# Nanobody mutations at a PRC-barrel domain protein

A phenylalanine on a loop was the most distinctive residue of the binding site on this target, a PRC-barrel domain containing protein from Streptomyces. Near it lay a short acidic helix and a second loop bearing proline, glutamine and leucine. The binder was a 113-residue nanobody, numbered here sequentially along its chain rather than by an antibody scheme. All structures and effects on binding below came from computational prediction, and none was measured in a laboratory.

Target sequence: MADDLWSYSPTCGHRSGMDLAGWSVMATDGFVGRVDEHSEEAGDAHLVLDAGAWIFGRLLIPASAVVRCEPEERTIRLGLSRGQVEDAPQHLTETDRADRQYREDVAAYFVAAARARRSAAS

Starting nanobody: QVQLQESGGGLVQAGGSLRLSCAASGNISSINNMGWYRQAPGKEREFVAAIFRTGYTLYADSVKGRFTISRDNAKNTVYLQMNSLKPEDTAVYYCASGSRKYWGQGTQVTVSS

Computed backbone of the complex, before any changes:
């Protein structure tokens, strides 16, 4: 599970080279913001979510949380609710985003969220 | 309906300390995360610190190492301990819910040189 955290699911529709910047991001129960930045670097694939006034800062979302990429609608769908987005560890600056402890907190949060989703889905 | 009330502001000399409190009342089960913002005259309101339902904390770079946010769930109160205060910390301090739907009326902090 943790080995796949920073990789897109093979079934989500992501293709190498997509420019996701500015795409809408949808939680299971509604809109939560837009993609600010993203990376598909091996072992470090992720989105940075700009949720505007919804949260205090920005979110680092591991690529494995993406359930679907919808190019025609320019939309990313997450396997998280809006409440789970609000609860995720946040960062304010690029320096904070690179911080080792922050990255570990993000990983722990999303591993726990993924385990809960697998239990509900099976 | 949630109401937030700040207290603990005042006048303090540079290098001093203050502790702000934000007491929440009403339907508090609808709020998860709490934060502090501040606004100096002629400036935009800026984020200071937040504490999450999970215990995670977040600080603006300008206050890291000097300010500490904490909460007492039994009292539904969030605290901001402000140490090593500088004149630049002078502002009205506002408590807010994580969604920024609910705000307090603010408490003045003035740091003299």
């Amino acid at each position: 599970m943790a080995d796949d955290l920073w990789s897109y699911s093979p079934t989500c529709g992501h293709r190498s080279g997509m420019d996701l910047a500015g795409w809408s991001v949808m939680a299971t129960d509604g809109f939560v913001g837009r993609v600010d930045e993203h990376s598909e670097e091996a072992g470090d694939a992720h989105l940075v979510l700009d949720a505007g006034a919804w949260i205090f800062g920005r979110l680092l979302i591991p690529a494995s949380a993406v359930v679907r990429c919808e190019p025609e609608e320019r939309t990313i769908r997450l396997g998280l609710s809006r409440g789970q987005v609000e609860d995720a560890p946040q960062h304010l600056t690029e320096t904070d985003r690179a911080d080792r402890q922050y990255r570990e907190d993000v990983a722990a949060y999303f591993v726990a969220a993924a385990r809960a989703r697998r239990s509900a889905a099976s | 309906q949630v109401q937030l009330q700040e207290s603990g502001g005042g006048l303090v000399q540079a290098g001093g300390s203050l502790r702000l409190s934000c007491a929440a009342s009403g339907n508090i089960s609808s709020i998860n995360n709490m934060g502090w913002y501040r606004q100096a005259p002629g400036k935009e309101r800026e984020f200071v610190a937040a504490i999450f339902r999970t215990g995670y904390t977040l600080y603006a770079d300008s206050v890291k190492g000097r300010f500490t946010i904490s909460r007492d769930n039994a009292k539904n109160t969030v605290y901001l301990q402000m140490n090593s205060l500088k004149p630049e910390d002078t502002a009205v301090y506002y408590c807010a819910s994580g969604s920024r739907k609910y705000w307090g009326q603010g408490t003045q902090v003035t740091v003299s040189s």

In the starting model, the binder's Asn33, Tyr37, Phe47, Ala50 and Phe52 surrounded that phenylalanine, target Phe56. Binder Tyr56 and Leu58 lay along the target loop from Pro89 to Leu92, while binder Arg53 and Lys64 formed salt bridges with target Asp87 and Asp96, respectively. Each mutant was built on the best design so far, called the template, and compared with it. Mutations always refer to the binder.

1. Phe52Tyr + Arg53Tyr gave a large predicted loss. In the template, these CDR2 neighbours worked side by side: Phe52 rested against target Phe56, Asp87 and Gln90, and Arg53 paired with Asp87. The mutant added a hydroxyl to the first and removed the charge from the second. It could not be placed reliably on the target, and the pair of changes left neither one individually accountable.

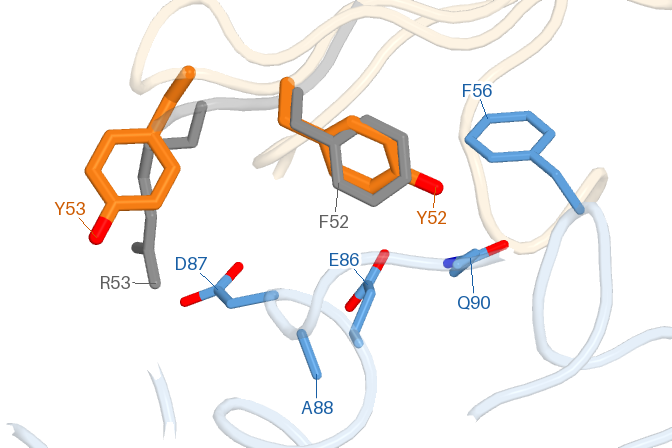
Phe52Tyr + Arg53Tyr is laid onto the template's pose near target Phe56, Asp87 and Gln90, with old side chains in gray, new ones in orange and target residues in blue. Here and below, any dashes link polar atoms that lie close in one sampled model; the text follows the consensus of the predictions, so the two can differ.

2. Ala50Pro underperformed in silico by a wide margin. The small methyl group of this CDR2 alanine had touched target Phe56, whereas the proline mutant had no dependable binding geometry. Proline restricts the backbone and lacks an amide hydrogen, so it may have distorted the strand beneath the target's ring.

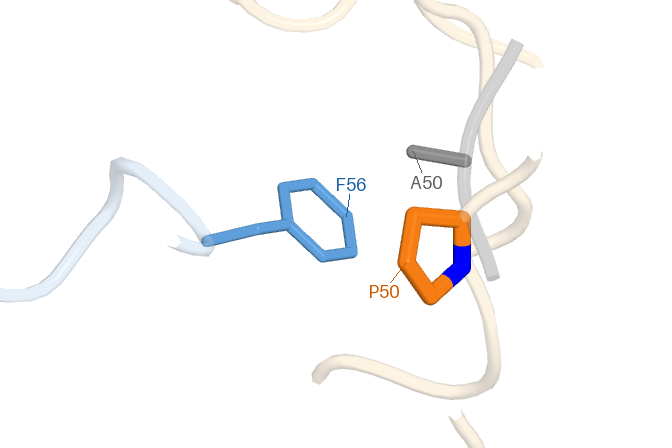
Ala50Pro is shown beside target Phe56.

3. With Tyr56Arg came a large predicted loss. The CDR2 tyrosine had lain against target Pro89 and hydrogen-bonded to the backbone of Gln90. The arginine mutant yielded no trustworthy complex. Aromatic rings stack well on proline, and a flexible, charged chain was probably a poor substitute for that flat surface.

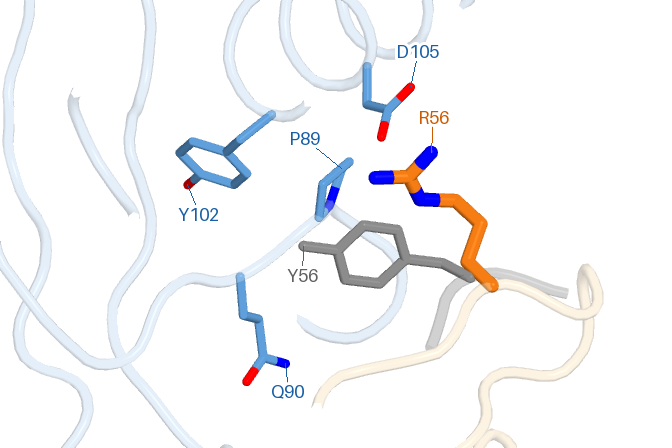
Tyr56Arg is laid onto the template's pose near target Pro89, Gln90, Tyr102 and Asp105.

4. Phe52Tyr alone also produced a large predicted loss. The contacts of Phe52 with target Phe56, Asp87 and Gln90 gave way to an uncertain placement of the whole binder. One added hydroxyl was therefore enough, perhaps because the ring's tip had little spare room. The cost of Arg53Tyr in the first mutant remained unknown.

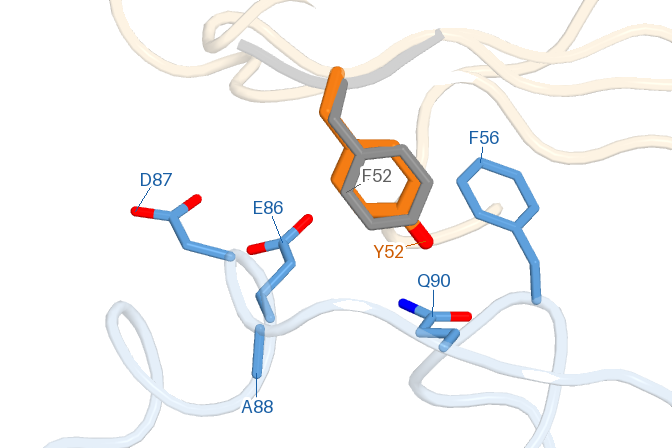
Phe52Tyr is laid onto the template's pose among target Phe56, Glu86, Asp87, Ala88 and Gln90.

5. Lys101Glu outperformed the template in silico. Neither lysine nor glutamate at this CDR3 position held a steady contact with the target, so the contacts did not explain the result. An indirect effect on the loop was possible. This mutant became the template.

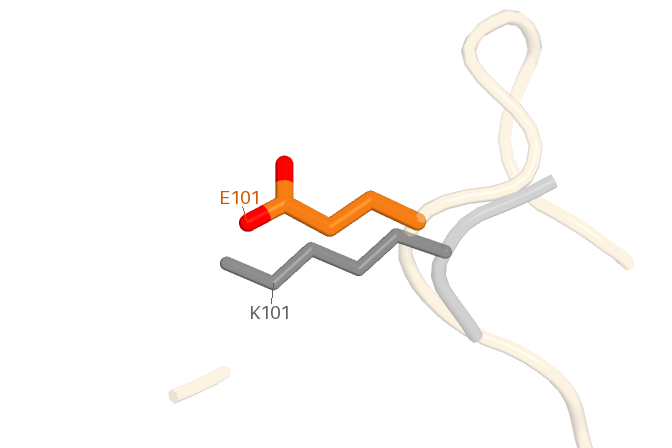
Lys101Glu is shown with no target residue close enough to be drawn.

6. For Ala50Leu + Arg53Lys, the predicted loss was large. Ala50 had touched target Phe56 and Arg53 had paired with Asp87, but the mutant found no convincing position. Leucine may have crowded the phenylalanine, or the shorter lysine may have reached the aspartate less well. The two effects could not be separated.

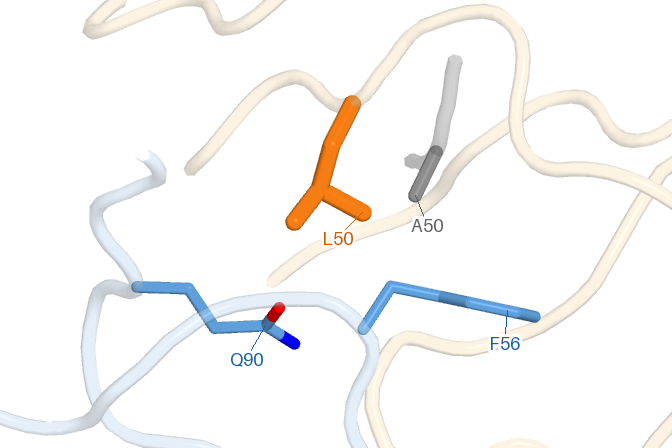
Ala50Leu, one of the two mutations, is shown near target Phe56 and Gln90.

7. Asn32Arg brought a large predicted gain. The CDR1 asparagine had only grazed Gly83, Glu86 and Asp87 on the target's acidic helix. Arginine lay against Gly83 and Glu86, hydrogen-bonded to the Gly83 backbone and formed a salt bridge with Asp87. Its length and its positive guanidinium group, with several hydrogen-bond donors, apparently suited this surface. The new template carried Arg32 and Glu101.

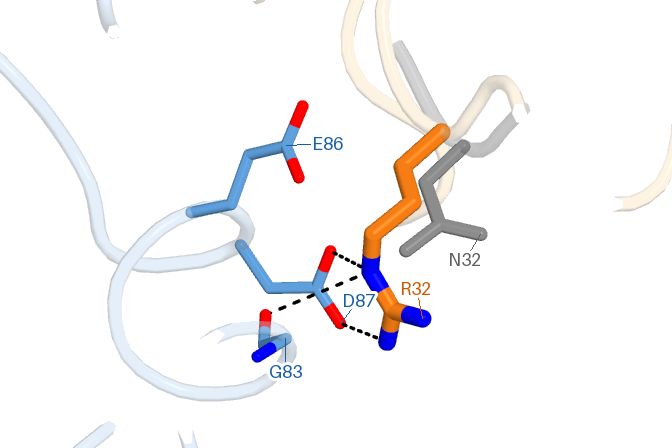
Asn32Arg is shown beside target Gly83, Glu86 and Asp87.

8. Asn33Leu underperformed heavily in silico. This CDR1 asparagine had done two jobs, touching target Phe56 and hydrogen-bonding to the backbone of Glu86. The leucine mutant gave no reliable complex. Although similar in size, leucine has no side-chain amide, and it probably left that backbone group without a partner.

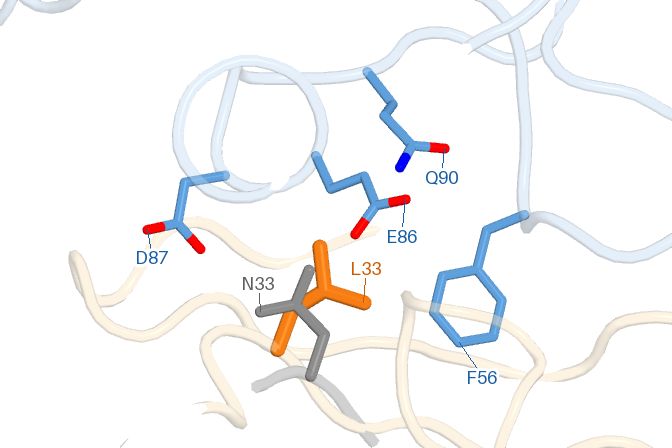
Asn33Leu is shown among target Phe56, Glu86, Asp87 and Gln90.

9. Ser30Gly left predicted binding essentially unchanged. Neither residue at this CDR1 position made a lasting contact with the target. Elsewhere, binder Arg53 settled against target Asp87, without evident benefit. The template stayed as it was.

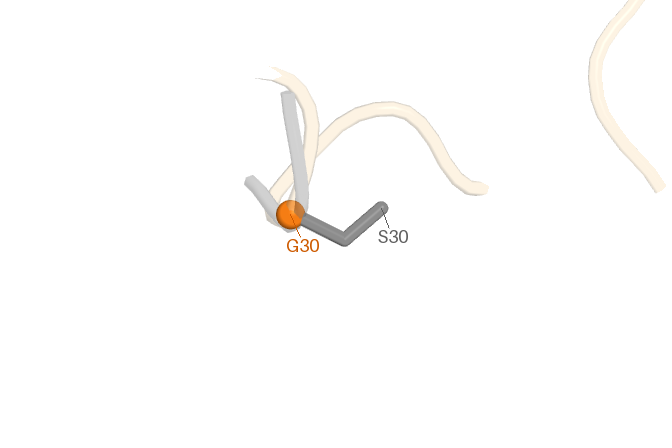
Ser30Gly is shown with no target residue near enough to appear.

10. A large predicted loss followed Ala50Tyr. Where alanine had fitted against target Phe56, the bulky ring left the binder without a credible placement. Taken with the proline and leucine mutants, this suggested a tight space that called for a small residue with an ordinary backbone.

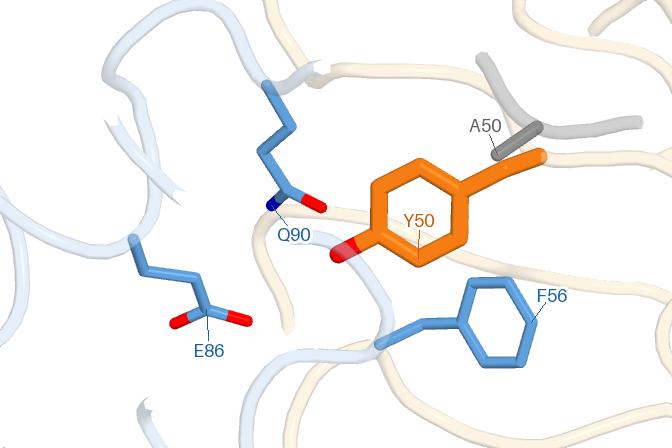
Ala50Tyr is shown near target Phe56, Glu86 and Gln90.

11. Ser30Gly + Glu101Gly delivered a predicted gain. Neither position steadily touched the target before or after, but the CDR3 contacts changed. Binder Arg100 gave up its hydrogen bonds to the backbone of target Gly52 and Ala53, along with its packing against Ala53. Binder Ser99 gained a backbone-to-backbone hydrogen bond with target Trp54 and a hydrogen bond to Glu86, and Arg53 again settled against Asp87. Since Ser30Gly alone had been neutral, Gly101 was the likelier cause, perhaps by letting CDR3 bend differently, although a joint effect remained possible. Both glycines joined Arg32 in the template.

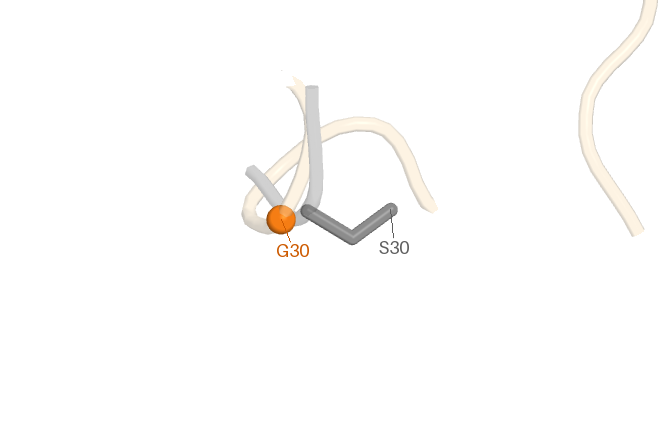
Ser30Gly, one of the two mutations, is shown with no target residue within drawing range.

12. Asn33Ile resulted in a large predicted loss. Isoleucine touched target Phe56 and Glu86 but could not make asparagine's hydrogen bond to the Glu86 backbone. Binder Tyr37 gained contacts with target Ile55, and Arg32 leaned against Asp87. However, Arg32 lost its bond to Gly83, Phe52 left target Phe56, and Ser99 lost its backbone bond to Trp54. Both hydrophobic replacements thus pointed to a need for the polar amide.

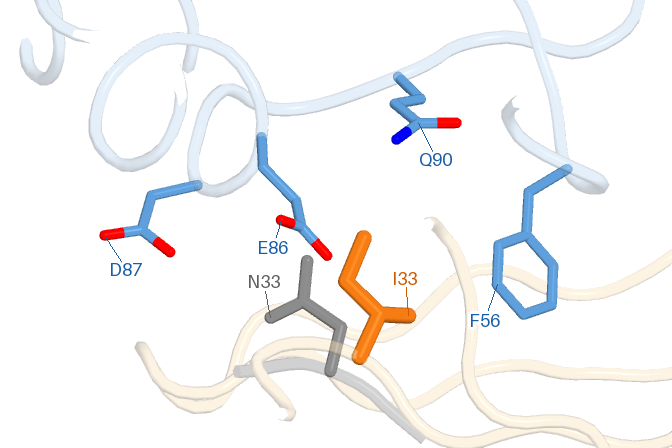
Asn33Ile is shown among target Phe56, Glu86, Asp87 and Gln90.

13. Phe52Tyr, repeated on the current template, again underperformed greatly in silico. This time the contacts could be read. Tyrosine touched and hydrogen-bonded to target Gln90 but lacked phenylalanine's contacts with Phe56 and Asp87, and binder Arg53 lost its packing against Asp87. The new hydrogen bond apparently could not repay the lost packing.

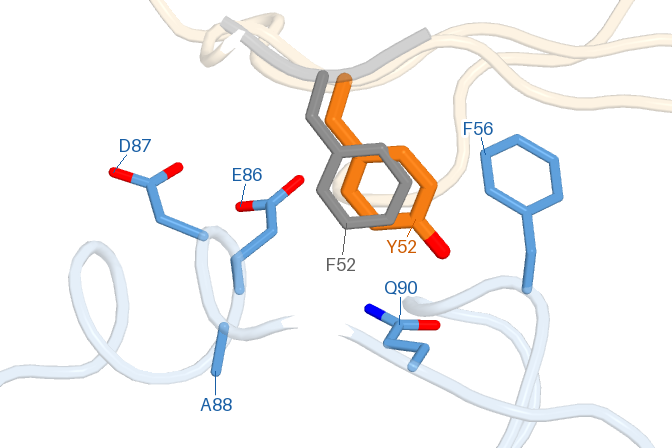
Phe52Tyr is shown among target Phe56, Glu86, Asp87, Ala88 and Gln90.

14. Phe52Leu gave a predicted loss, milder than that of tyrosine. Leucine kept only target Gln90 out of phenylalanine's three partners. Binder Ser99 shifted from target Trp54 to Ile55, Tyr56 picked up target Asp105, and Arg53 lost its packing against Asp87. Leucine seemed too short to span a space that phenylalanine filled and tyrosine overfilled.

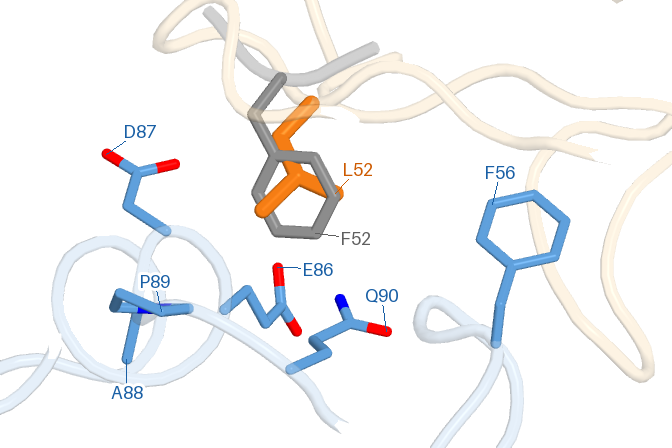
Phe52Leu is shown near target Phe56, Asp87, Pro89 and Gln90.

15. Leu58Ile underperformed the template in silico. The CDR2 leucine had reached target Gln90 and Leu92, whereas isoleucine reached only Gln90. Binder Phe52 also lost touch with target Phe56, while Tyr56 gained Asp105. The two isomers are equally large, so branching nearer the backbone was the probable reason.

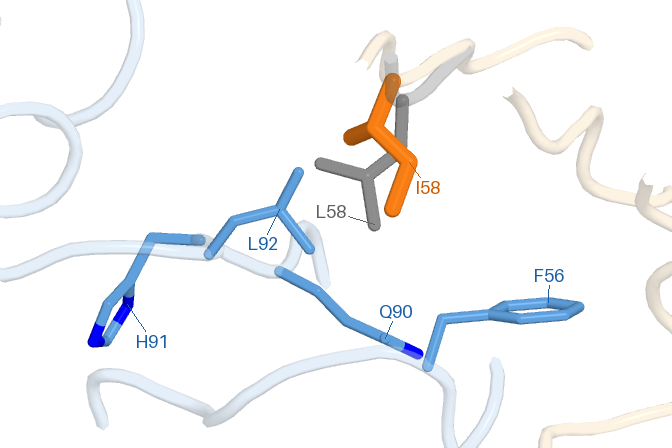
Leu58Ile is shown near target Phe56, Gln90, His91 and Leu92.

16. Arg32Lys kept the positive charge yet caused a large predicted loss. Lysine made only a salt bridge with target Glu86, in place of arginine's contacts with Gly83, Glu86 and Asp87. Binder Asn33 lost its bond to the Glu86 backbone and Phe52 lost Phe56 and Asp87, although Ser99 gained a backbone bond to target Ile55. Charge alone was apparently insufficient without the broad guanidinium group.

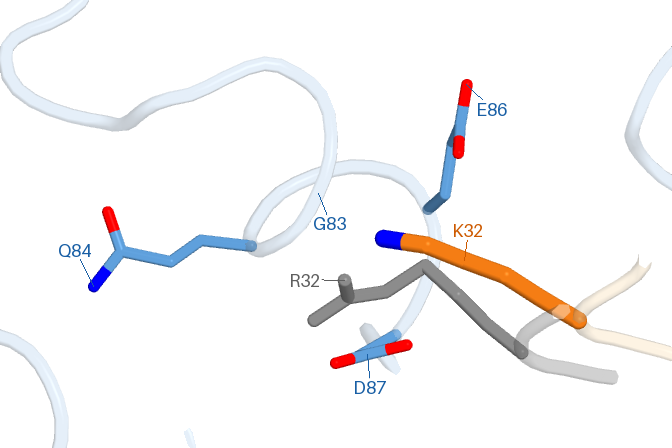
Arg32Lys is shown beside target Gly83, Gln84, Glu86 and Asp87.

The best design overall was mutant 11, which differed from the start by Ser30Gly + Asn32Arg + Lys101Gly. It far outperformed the starting nanobody in silico, and its interface was modelled with confidence.

Final nanobody: QVQLQESGGGLVQAGGSLRLSCAASGNISGIRNMGWYRQAPGKEREFVAAIFRTGYTLYADSVKGRFTISRDNAKNTVYLQMNSLKPEDTAVYYCASGSRGYWGQGTQVTVSS

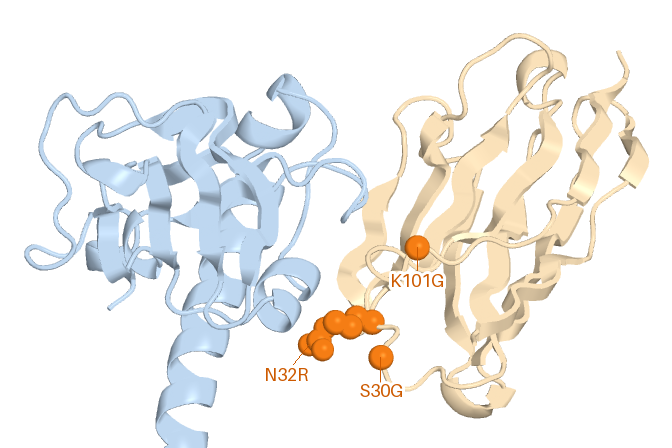
The final complex is shown with the target in pale blue, the binder in pale orange and the side chains that differ from the start as orange spheres.

The predictions favored a close fit around target Phe56, with a small alanine at binder position 50, phenylalanine at 52 and an asparagine at 33 that also bonded to the Glu86 backbone. Against the acidic helix, they favored arginine at 32. Along the target's Pro89 to Leu92 loop, they favored tyrosine at 56 and leucine at 58. Glycine at 101, introduced together with Gly30, accompanied new bonds from binder Ser99 to target Trp54 and Glu86. The binder's Tyr37, Phe47, Arg53 and Lys64 also contributed contacts, but none was tested by a mutation of its own.

The changes to avoid, by the same predictions, were proline or bulk at binder position 50, hydrophobic replacements at 33 and arginine at 56. Even the conservative swaps to lysine at 32, tyrosine or leucine at 52 and isoleucine at 58 brought predicted losses, suggesting that this site wanted exact side-chain shape as well as suitable charge and polarity.